# Exploring a minibinder interface, mutant by mutant

The target is an OB-fold nucleic acid binding domain-containing protein from Flavobacteriaceae.

Target sequence: MEAKPEVYLNAETLISHFKNKDENFLEAEKIVSIEGTIKEINSLNNRMTILLEGGVDESACVICDMQTDQTKGLKKFKPKDTIRLKGVFKGFLKDAIFLNCVISQRKINE

Starting binder sequence: DSENLSPEQRRKLRVEVDKYVIAAWVYKTKAAQEKDKSKKKALKKIIKELPKEFLASLREAGFSFDDMDEEELEEVEEMLKDDEDDD

Co-folded model of the target and the binder:
Amino acid sequence: MEAKPEVYLNAETLISHFKNKDENFLEAEKIVSIEGTIKEINSLNNRMTILLEGGVDESACVICDMQTDQTKGLKKFKPKDTIRLKGVFKGFLKDAIFLNCVISQRKINE
Amino acid sequence: DSENLSPEQRRKLRVEVDKYVIAAWVYKTKAAQEKDKSKKKALKKIIKELPKEFLASLREAGFSFDDMDEEELEEVEEMLKDDEDDD
């Protein structure tokens, strides 16, 4: 994915805003650089998703649906690792949802 | 049915479809891989409620199944599919 992110966020900040009913915090279809602690990595039928923790004692998480070419890069990651992703925000249901995600190799503050 | 959605309405409908279809896939995948029976049961409850929540969201926004295009309908039908029939 070559598009530059429009917004740089961490998962806990995103979840906190939507849990506080700040629905205007992030508009659907925005390209976001999202970082967080991996809660879970799911893989089934050549489809992979990464769930990022929404905070201590927070059940809501950030669901990141990964592009199919990201599988090899994900092999080095495990739950509790920190990861940075870039994807398209689709909205918030019980969790925040991102599509077309890729692993970002660049640091936000560097 | 000659009702046509504006470009903005079309975009909003697609966002709703994408959001629920992906959520359903993720929760079904988590449930299939979950070893804890209590957590698995909770996931299955969420999965059963998603179709109703989707339909409610569509009606609240003023959309219906008639507004969806062929691709959207296929994705939604897969989301609505009974897991029992697939197994």
């Amino acid at each position: 994915m070559e598009a530059k992110p429009e917004v740089y966020l961490n998962a806990e900040t995103l979840i906190s805003h939507f849990k506080n009913k700040d629905e205007n915090f992030l508009e659907a279809e925005k390209i976001v650089s999202i970082e967080g602690t991996i809660k879970e990595i799911n893989s089934l039928n050549n489809r992979m998703t990464i769930l990022l923790e929404g905070g201590v004692d927070e059940s809501a998480c950030v669901i990141c649906d990964m592009q199919t070419d990201q599988t090899k890069g994900l092999k080095k990651f495990k739950p509790k690792d920190t990861i940075r992703l870039k994807g398209v925000f689709k909205g918030f249901l019980k969790d925040a949802i991102f599509l077309n995600c890729v692993i970002s190799q660049r640091k936000i503050n560097e | 049915d000659s009702e046509n959605l504006s470009p903005e309405q079309r975009r909003k409908l697609r966002v709703e479809v994408d959001k629920y279809v992906i959520a359903a896939w993720v929760y079904k995948t988590k449930a299939a891989q979950e070893k804890d029976k209590s957590k698995k049961k909770a996931l299955k409850k969420i999965i059963k409620e998603l179709p109703k929540e989707f339909l409610a969201s569509l009606r609240e926004a003023g959309f219906s199944f008639d507004d969806m295009d062929e691709e959207e309908l296929e994705e939604v039908e897969e989301m609505l599919k009974d897991d029992e029939d697939d197994d």

All structures and effects on binding described here are computed, and none has been tested experimentally.

## Mutant 1

Does changing binder valine 15 to threonine give tighter binding than the starting design?

Yes, it is predicted to bind more tightly. In the binder's first helix, Val15 rests against target Ala28 and Glu29. Threonine is similar in shape but carries a hydroxyl, and it hydrogen-bonds to target Glu29 while touching Lys90. That polar match probably outweighs a lost contact between binder Thr29 and target Leu44. This mutant becomes the template, the best design so far and the basis for further mutations.

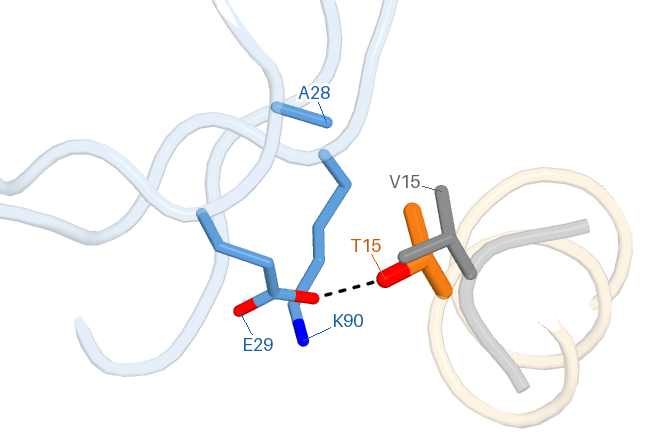
Binder valine 15 (gray) to threonine (orange), with target Ala28, Glu29 and Lys90 in blue. In every panel, a dashed line is a polar contact in that particular model; a bond that most other predictions lack is treated as absent in the text.

## Mutant 2

Do isoleucine 22 to lysine and isoleucine 46 to alanine make the binder stick better?

No, predicted binding is far worse. Binder Ile22, in the first helix, lies against target Asp65, Ile97 and Leu99, while Ile46, in the second, meets target Lys94. The mutant cannot be placed reliably. A charge may be unwelcome on that partly hydrophobic patch, though shortening residue 46 could also contribute.

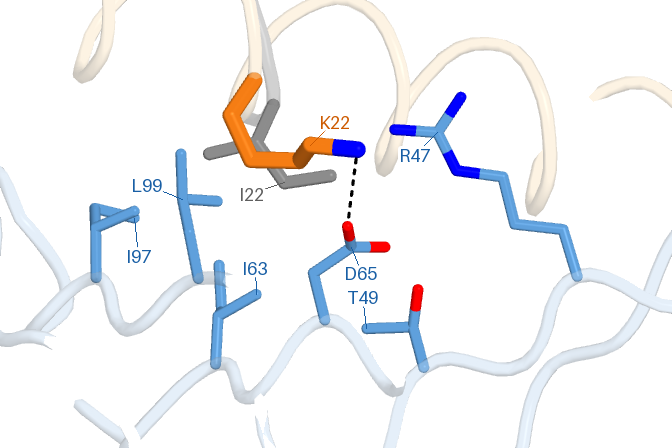
Binder isoleucine 22 to lysine, with target Asp65, Ile97 and Leu99.

## Mutant 3

Is binding lost with aspartate 18 to tryptophan and isoleucine 22 to glutamate?

Yes, modelled binding declines sharply, and no dependable pose emerges. Binder Asp18, in the first helix, forms a salt bridge with target Lys90 that tryptophan cannot make. Glutamate at 22 would also bring a negative charge near target Asp65. Either could explain the decline.

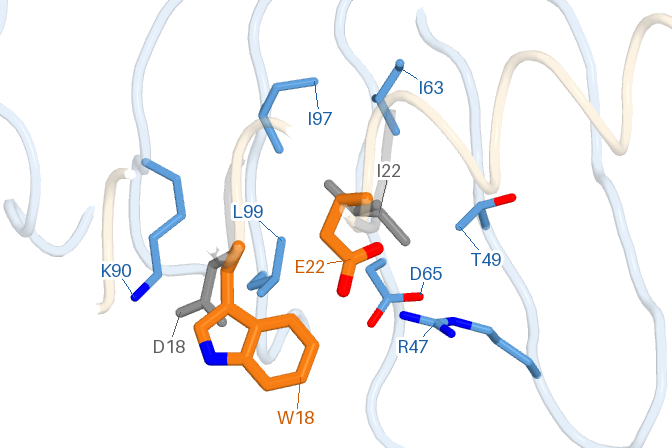
Binder aspartate 18 to tryptophan and isoleucine 22 to glutamate, overlaid on the template's pose, with target Asp65, Lys90 and Leu99.

## Mutant 4

Does pairing isoleucine 22 to methionine with tyrosine 27 to leucine raise, lower or preserve binding?

It greatly lowers predicted binding and leaves the pose uncertain. Leucine cannot supply the hydrogen bond from Tyr27, in the binder's first helix, to target Asp95. Methionine keeps position 22 hydrophobic but lacks isoleucine's compact branching. Their effects cannot be separated here.

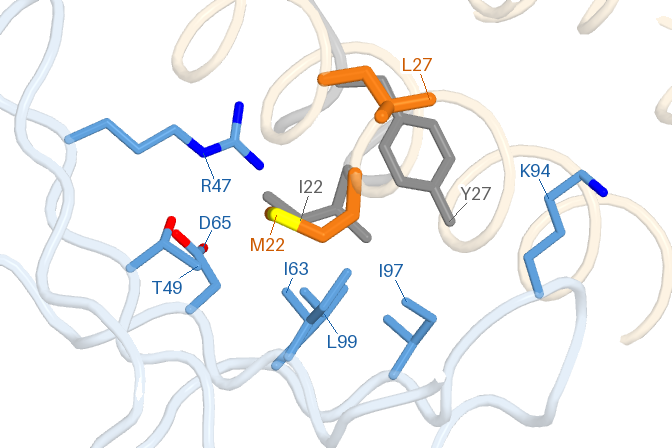
Binder isoleucine 22 to methionine and tyrosine 27 to leucine, with target Asp65, Lys94, Ile97 and Leu99.

## Mutant 5

Does glutamine 33 to serine give the target a stronger partner than the template?

No, the prediction is a much weaker one, with no trustworthy pose. Gln33, in the binder's first helix, only grazes target Asn42 in the template. Serine has less reach, but so faint a contact does not explain so large a loss.

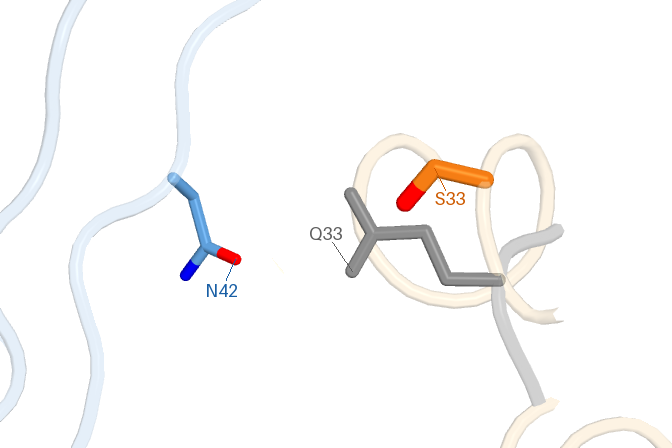
Binder glutamine 33 to serine, with target Asn42.

## Mutant 6

Is combining glutamate 53 to lysine with aspartate 83 to glycine harmful or helpful?

Helpful, according to the prediction. Glu53, in the template's second helix, has no consistent target contact, whereas Lys53 leans on target Leu93 and Lys94, presumably through its long hydrocarbon stem. Binder position 83, in a loop, makes no lasting contact either way.

Elsewhere, binder Lys19 gains a hydrogen bond to the backbone of target Phe92, and binder Tyr27 and Thr29 settle against target Lys94 and Leu44, with Thr29 leaving target Asn42. Neither mutation is tested alone, and both enter the template.

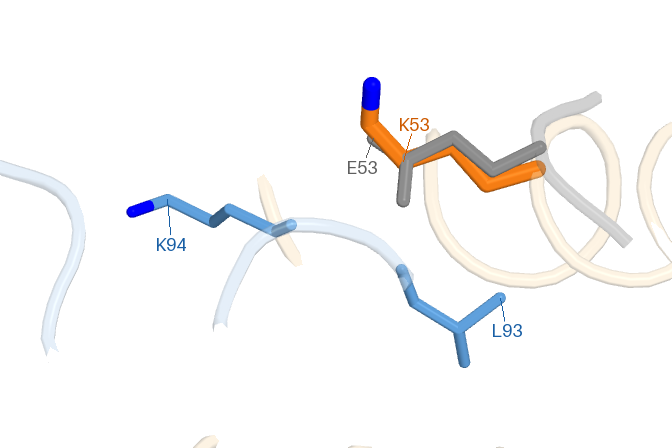
Binder glutamate 53 to lysine, with the old binder overlaid on the new pose beside target Leu93 and Lys94.

## Mutant 7

Does the glutamine 33 to arginine mutant bind more tightly than the template?

No, computed binding is essentially unchanged. Binder Gln33 now just brushes target Ser43 and Leu44. Arginine makes a salt bridge to target Glu40 and a hydrogen bond to Asn42, while binder Trp25 gains contact with target Ser43. The cost of ordering and dehydrating a flexible side chain may cancel these gains. The template keeps glutamine.

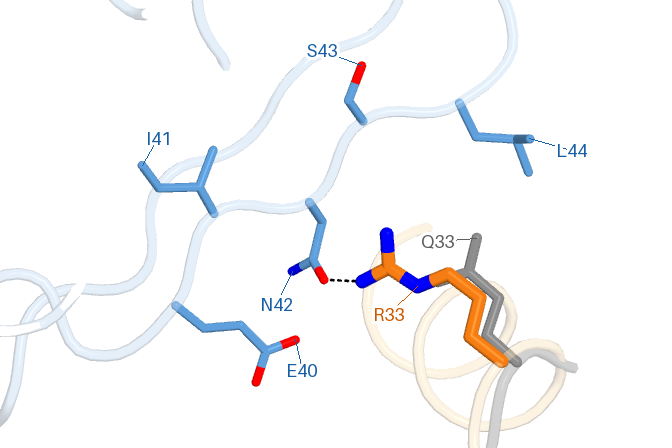
Binder glutamine 33 to arginine, with target Glu40, Asn42, Ser43 and Leu44.

## Mutant 8

Does lysine 19 to asparagine improve the binder's grip?

No, it makes predicted binding much worse. From the first helix, binder Lys19 lies along target Lys90, Gly91, Leu93 and Ile97 and hydrogen-bonds to the Phe92 backbone. Asparagine keeps that packing but loses the bond, which suggests that reaching the backbone matters.

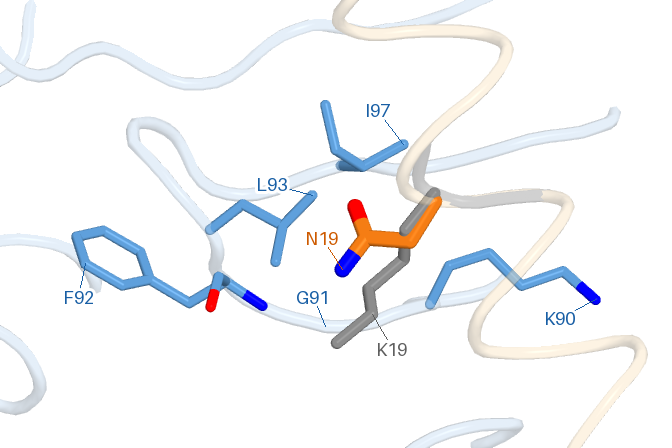
Binder lysine 19 to asparagine, with target Lys90, Gly91, Phe92, Leu93 and Ile97.

## Mutant 9

Is binding lost with lysine 19 to glutamate and threonine 29 to methionine?

Yes, it is expected to fall steeply, and the binder has no reliable placement. Glutamate cannot donate the hydrogen bond that lysine gives the backbone of target Phe92. That is a plausible cause, although replacing Thr29, which touches target Leu44 from the first helix, may also matter.

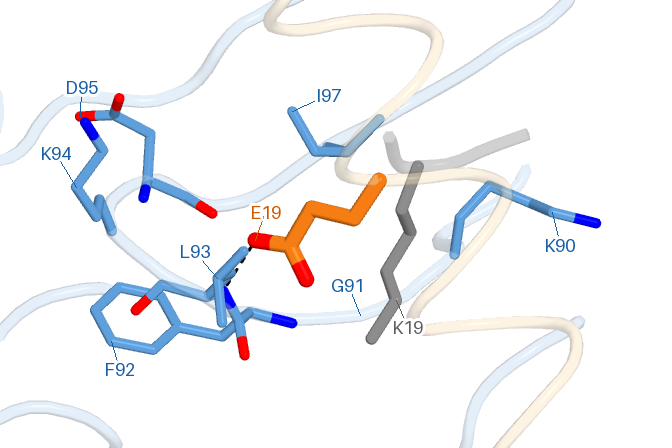
Binder lysine 19 to glutamate, with target Lys90, Phe92, Asp95 and Ile97.

## Mutant 10

Do aspartate 18 to glutamate and proline 51 to phenylalanine raise, lower or preserve binding?

They raise predicted binding. Binder Glu18 retains the salt bridge to target Lys90 and the contact with Leu99, though it approaches the like-charged target Glu29. Binder Glu60 is no longer near target Glu23, and binder Ile22 loses touch with target Ile97.

Position 51 has no persistent target contact before or after, but removing proline may steady the second helix. The contacts alone do not clearly explain the gain. Both mutations join the template.

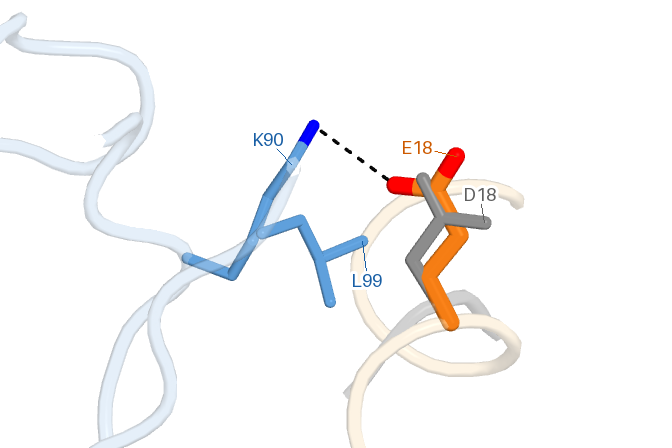
Binder aspartate 18 to glutamate, with target Lys90 and Leu99.

## Mutant 11

Do glutamate 18 to arginine and alanine 23 to valine make a stronger partner for the target?

No, a far weaker one in the model. Binder Arg18 trades the salt bridge with target Lys90 for one with Asp65, and comes close to the target's positive Arg47. In the first helix, Val23 presses on target Ile63 and Ile97, which alanine hardly reaches. Binder Thr15 and Lys19 both lose their hydrogen bonds, so the new contacts seem to come at the expense of more useful ones.

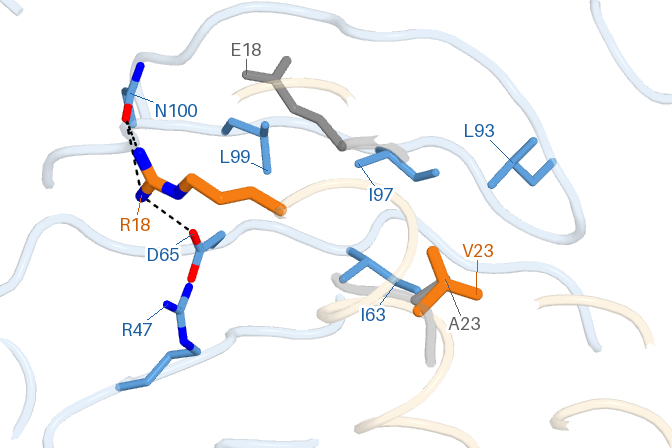
Binder glutamate 18 to arginine and alanine 23 to valine, with target Arg47, Ile63, Asp65 and Ile97.

## Mutant 12

Is lysine 19 to alanine harmful or helpful?

Harmful, the prediction suggests. Binder Ala19 still touches target Lys90 and Ile97, but gives up Gly91 and the hydrogen bond to the Phe92 backbone. This again points to a need for a long donor. The loss is milder than with asparagine, though the templates differ.

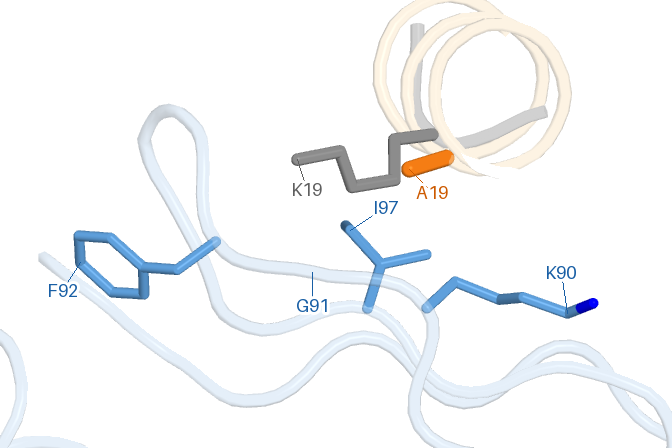
Binder lysine 19 to alanine, with target Lys90, Gly91, Phe92 and Ile97.

## Mutant 13

With lysine 30 to proline and leucine 50 to glutamate, does the binder hold on more tightly?

No, predicted binding is far weaker, and the pose changes. Binder Lys30 forms a salt bridge with target Glu40, and Leu50, in the second helix, sits against target Leu93 and Lys94. Neither replacement keeps a stable contact. Proline probably disturbs the first helix, and glutamate is likely a poor neighbour for the target's leucine.

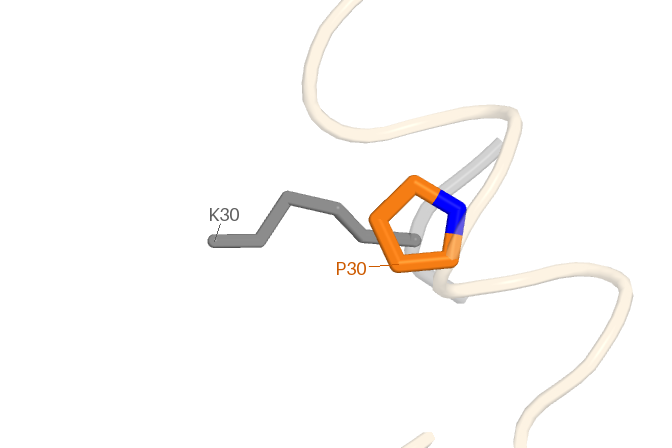
Binder lysine 30 to proline, with the old binder overlaid on the new pose and no target residue near enough to draw.

## Mutant 14

Do glutamate 18 to aspartate and leucine 50 to valine make the binder stick better?

No, they worsen computed binding. Binder Asp18 still pairs with target Lys90 and touches Leu99, but Val50 only skims target Leu93 and Lys94. Thinner packing is a reasonable explanation, although the shorter acid at 18 may share responsibility.

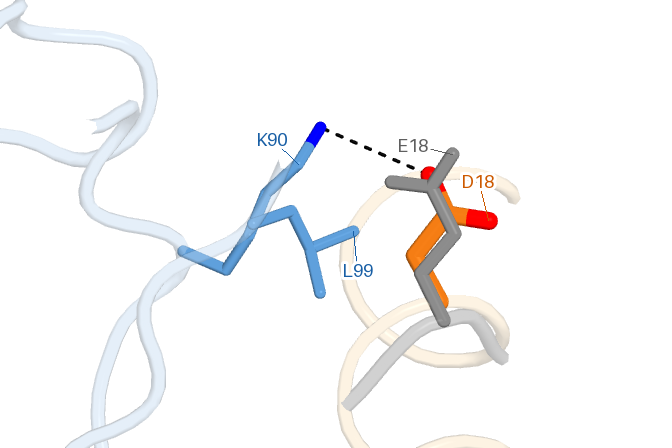
Binder glutamate 18 to aspartate, with target Lys90 and Leu99.

## Mutant 15

Is binding lost with threonine 29 to tyrosine and lysine 30 to glutamine?

No, it is predicted to be preserved. Binder Tyr29 covers target Asn42 as well as Leu44, while Gln30 replaces the salt bridge to target Glu40 with a hydrogen bond. Both positions may be tolerant, or a gain may offset a loss. The template stays as it is.

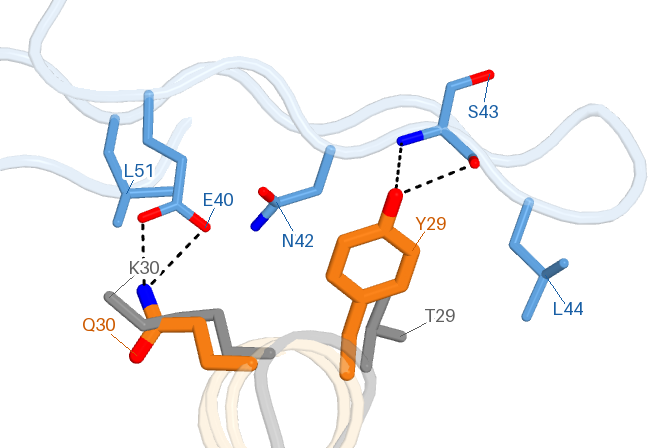
Binder threonine 29 to tyrosine and lysine 30 to glutamine, with target Glu40, Asn42 and Leu44.

## Mutant 16

Do lysine 19 to asparagine and tyrosine 27 to tryptophan raise, lower or preserve binding?

They lower modelled binding severely, leaving no convincing pose. Asparagine at 19 is already costly alone in mutant 8. Tryptophan also lacks the hydroxyl of binder Tyr27, which hydrogen-bonds to target Lys94 and Asp95, but its own effect is unknown.

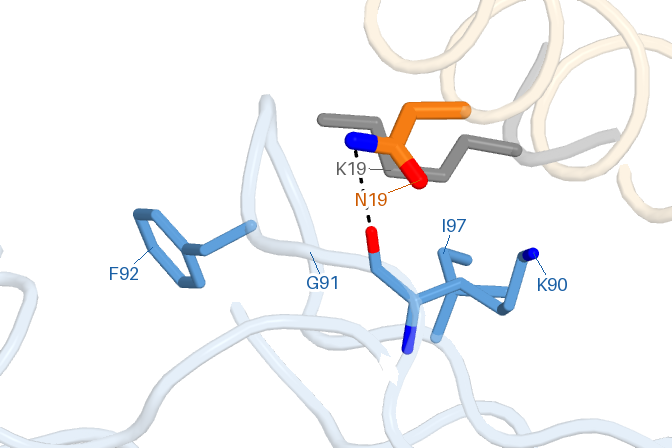
Binder lysine 19 to asparagine, with target Lys90, Gly91, Phe92 and Ile97.

## Mutant 17

Do lysine 19 to arginine and isoleucine 22 to threonine give the target a stronger partner?

Yes, a stronger partner is predicted. Binder Arg19 hydrogen-bonds to the backbone of target Lys90 as well as Phe92, and adds packing against Phe92 and Leu93. Its guanidinium group, with several donors, seems well suited to this stretch. Binder Thr22, branched like isoleucine, keeps target Asp65 and Leu99 and regains Ile97. The credit belongs to the pair, and both are kept.

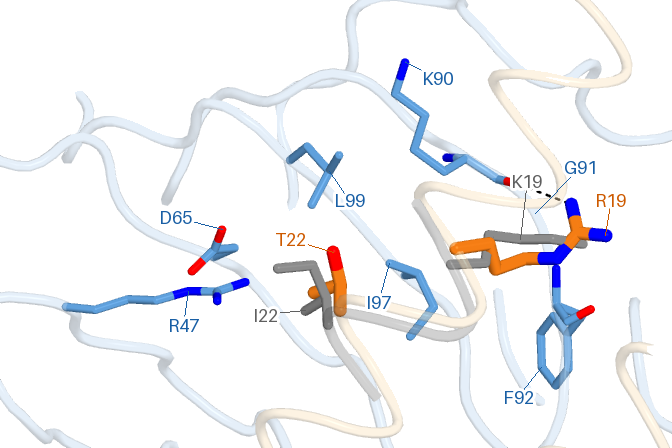
Binder lysine 19 to arginine and isoleucine 22 to threonine, with target Asp65, Lys90, Phe92, Ile97 and Leu99.

## What the target wants from a binder

Mutant 17 is the best design overall, with a confidently modelled interface and far better predicted binding than the start. It carries Thr15, Glu18, Arg19, Thr22, Phe51, Lys53 and Gly83.

Final binder sequence: DSENLSPEQRRKLRTEVERYVTAAWVYKTKAAQEKDKSKKKALKKIIKELFKKFLASLREAGFSFDDMDEEELEEVEEMLKDGEDDD

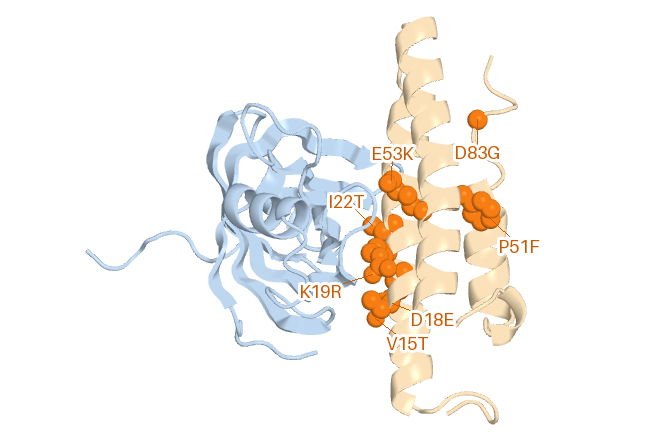
The final complex, with the target pale blue, the binder pale orange and side chains that differ from the start as orange spheres.

The binder's first helix carries most of the interface. Along it, the predictions favor a small hydrogen-bonding residue at 15 for target Glu29, an acid at 18 for target Lys90, and a long, positive donor at 19 for the target backbone around Phe92. At 22 they appear to favor compact, beta-branched isoleucine or threonine, although this position is never changed alone.

Further along, binder Trp25 and Val26 provide hydrophobic packing around target Thr49, but neither is varied. The favored designs keep Tyr27 for hydrogen bonds to target Lys94 and Asp95, and a long polar residue at 30 for target Glu40. From the second helix, Ile46, Leu50 and Lys53 offer hydrocarbon surface to the target loop at Leu93 and Lys94.

The predictions argue most directly against shortening binder residue 19 and against serine at 33. Paired mutations also caution against glutamate at 19, arginine or tryptophan at 18, long flexible or charged residues at 22, proline at 30, and smaller or acidic residues at 50. Added contacts do not always improve predicted binding, so check that the existing hydrogen bonds survive each mutation.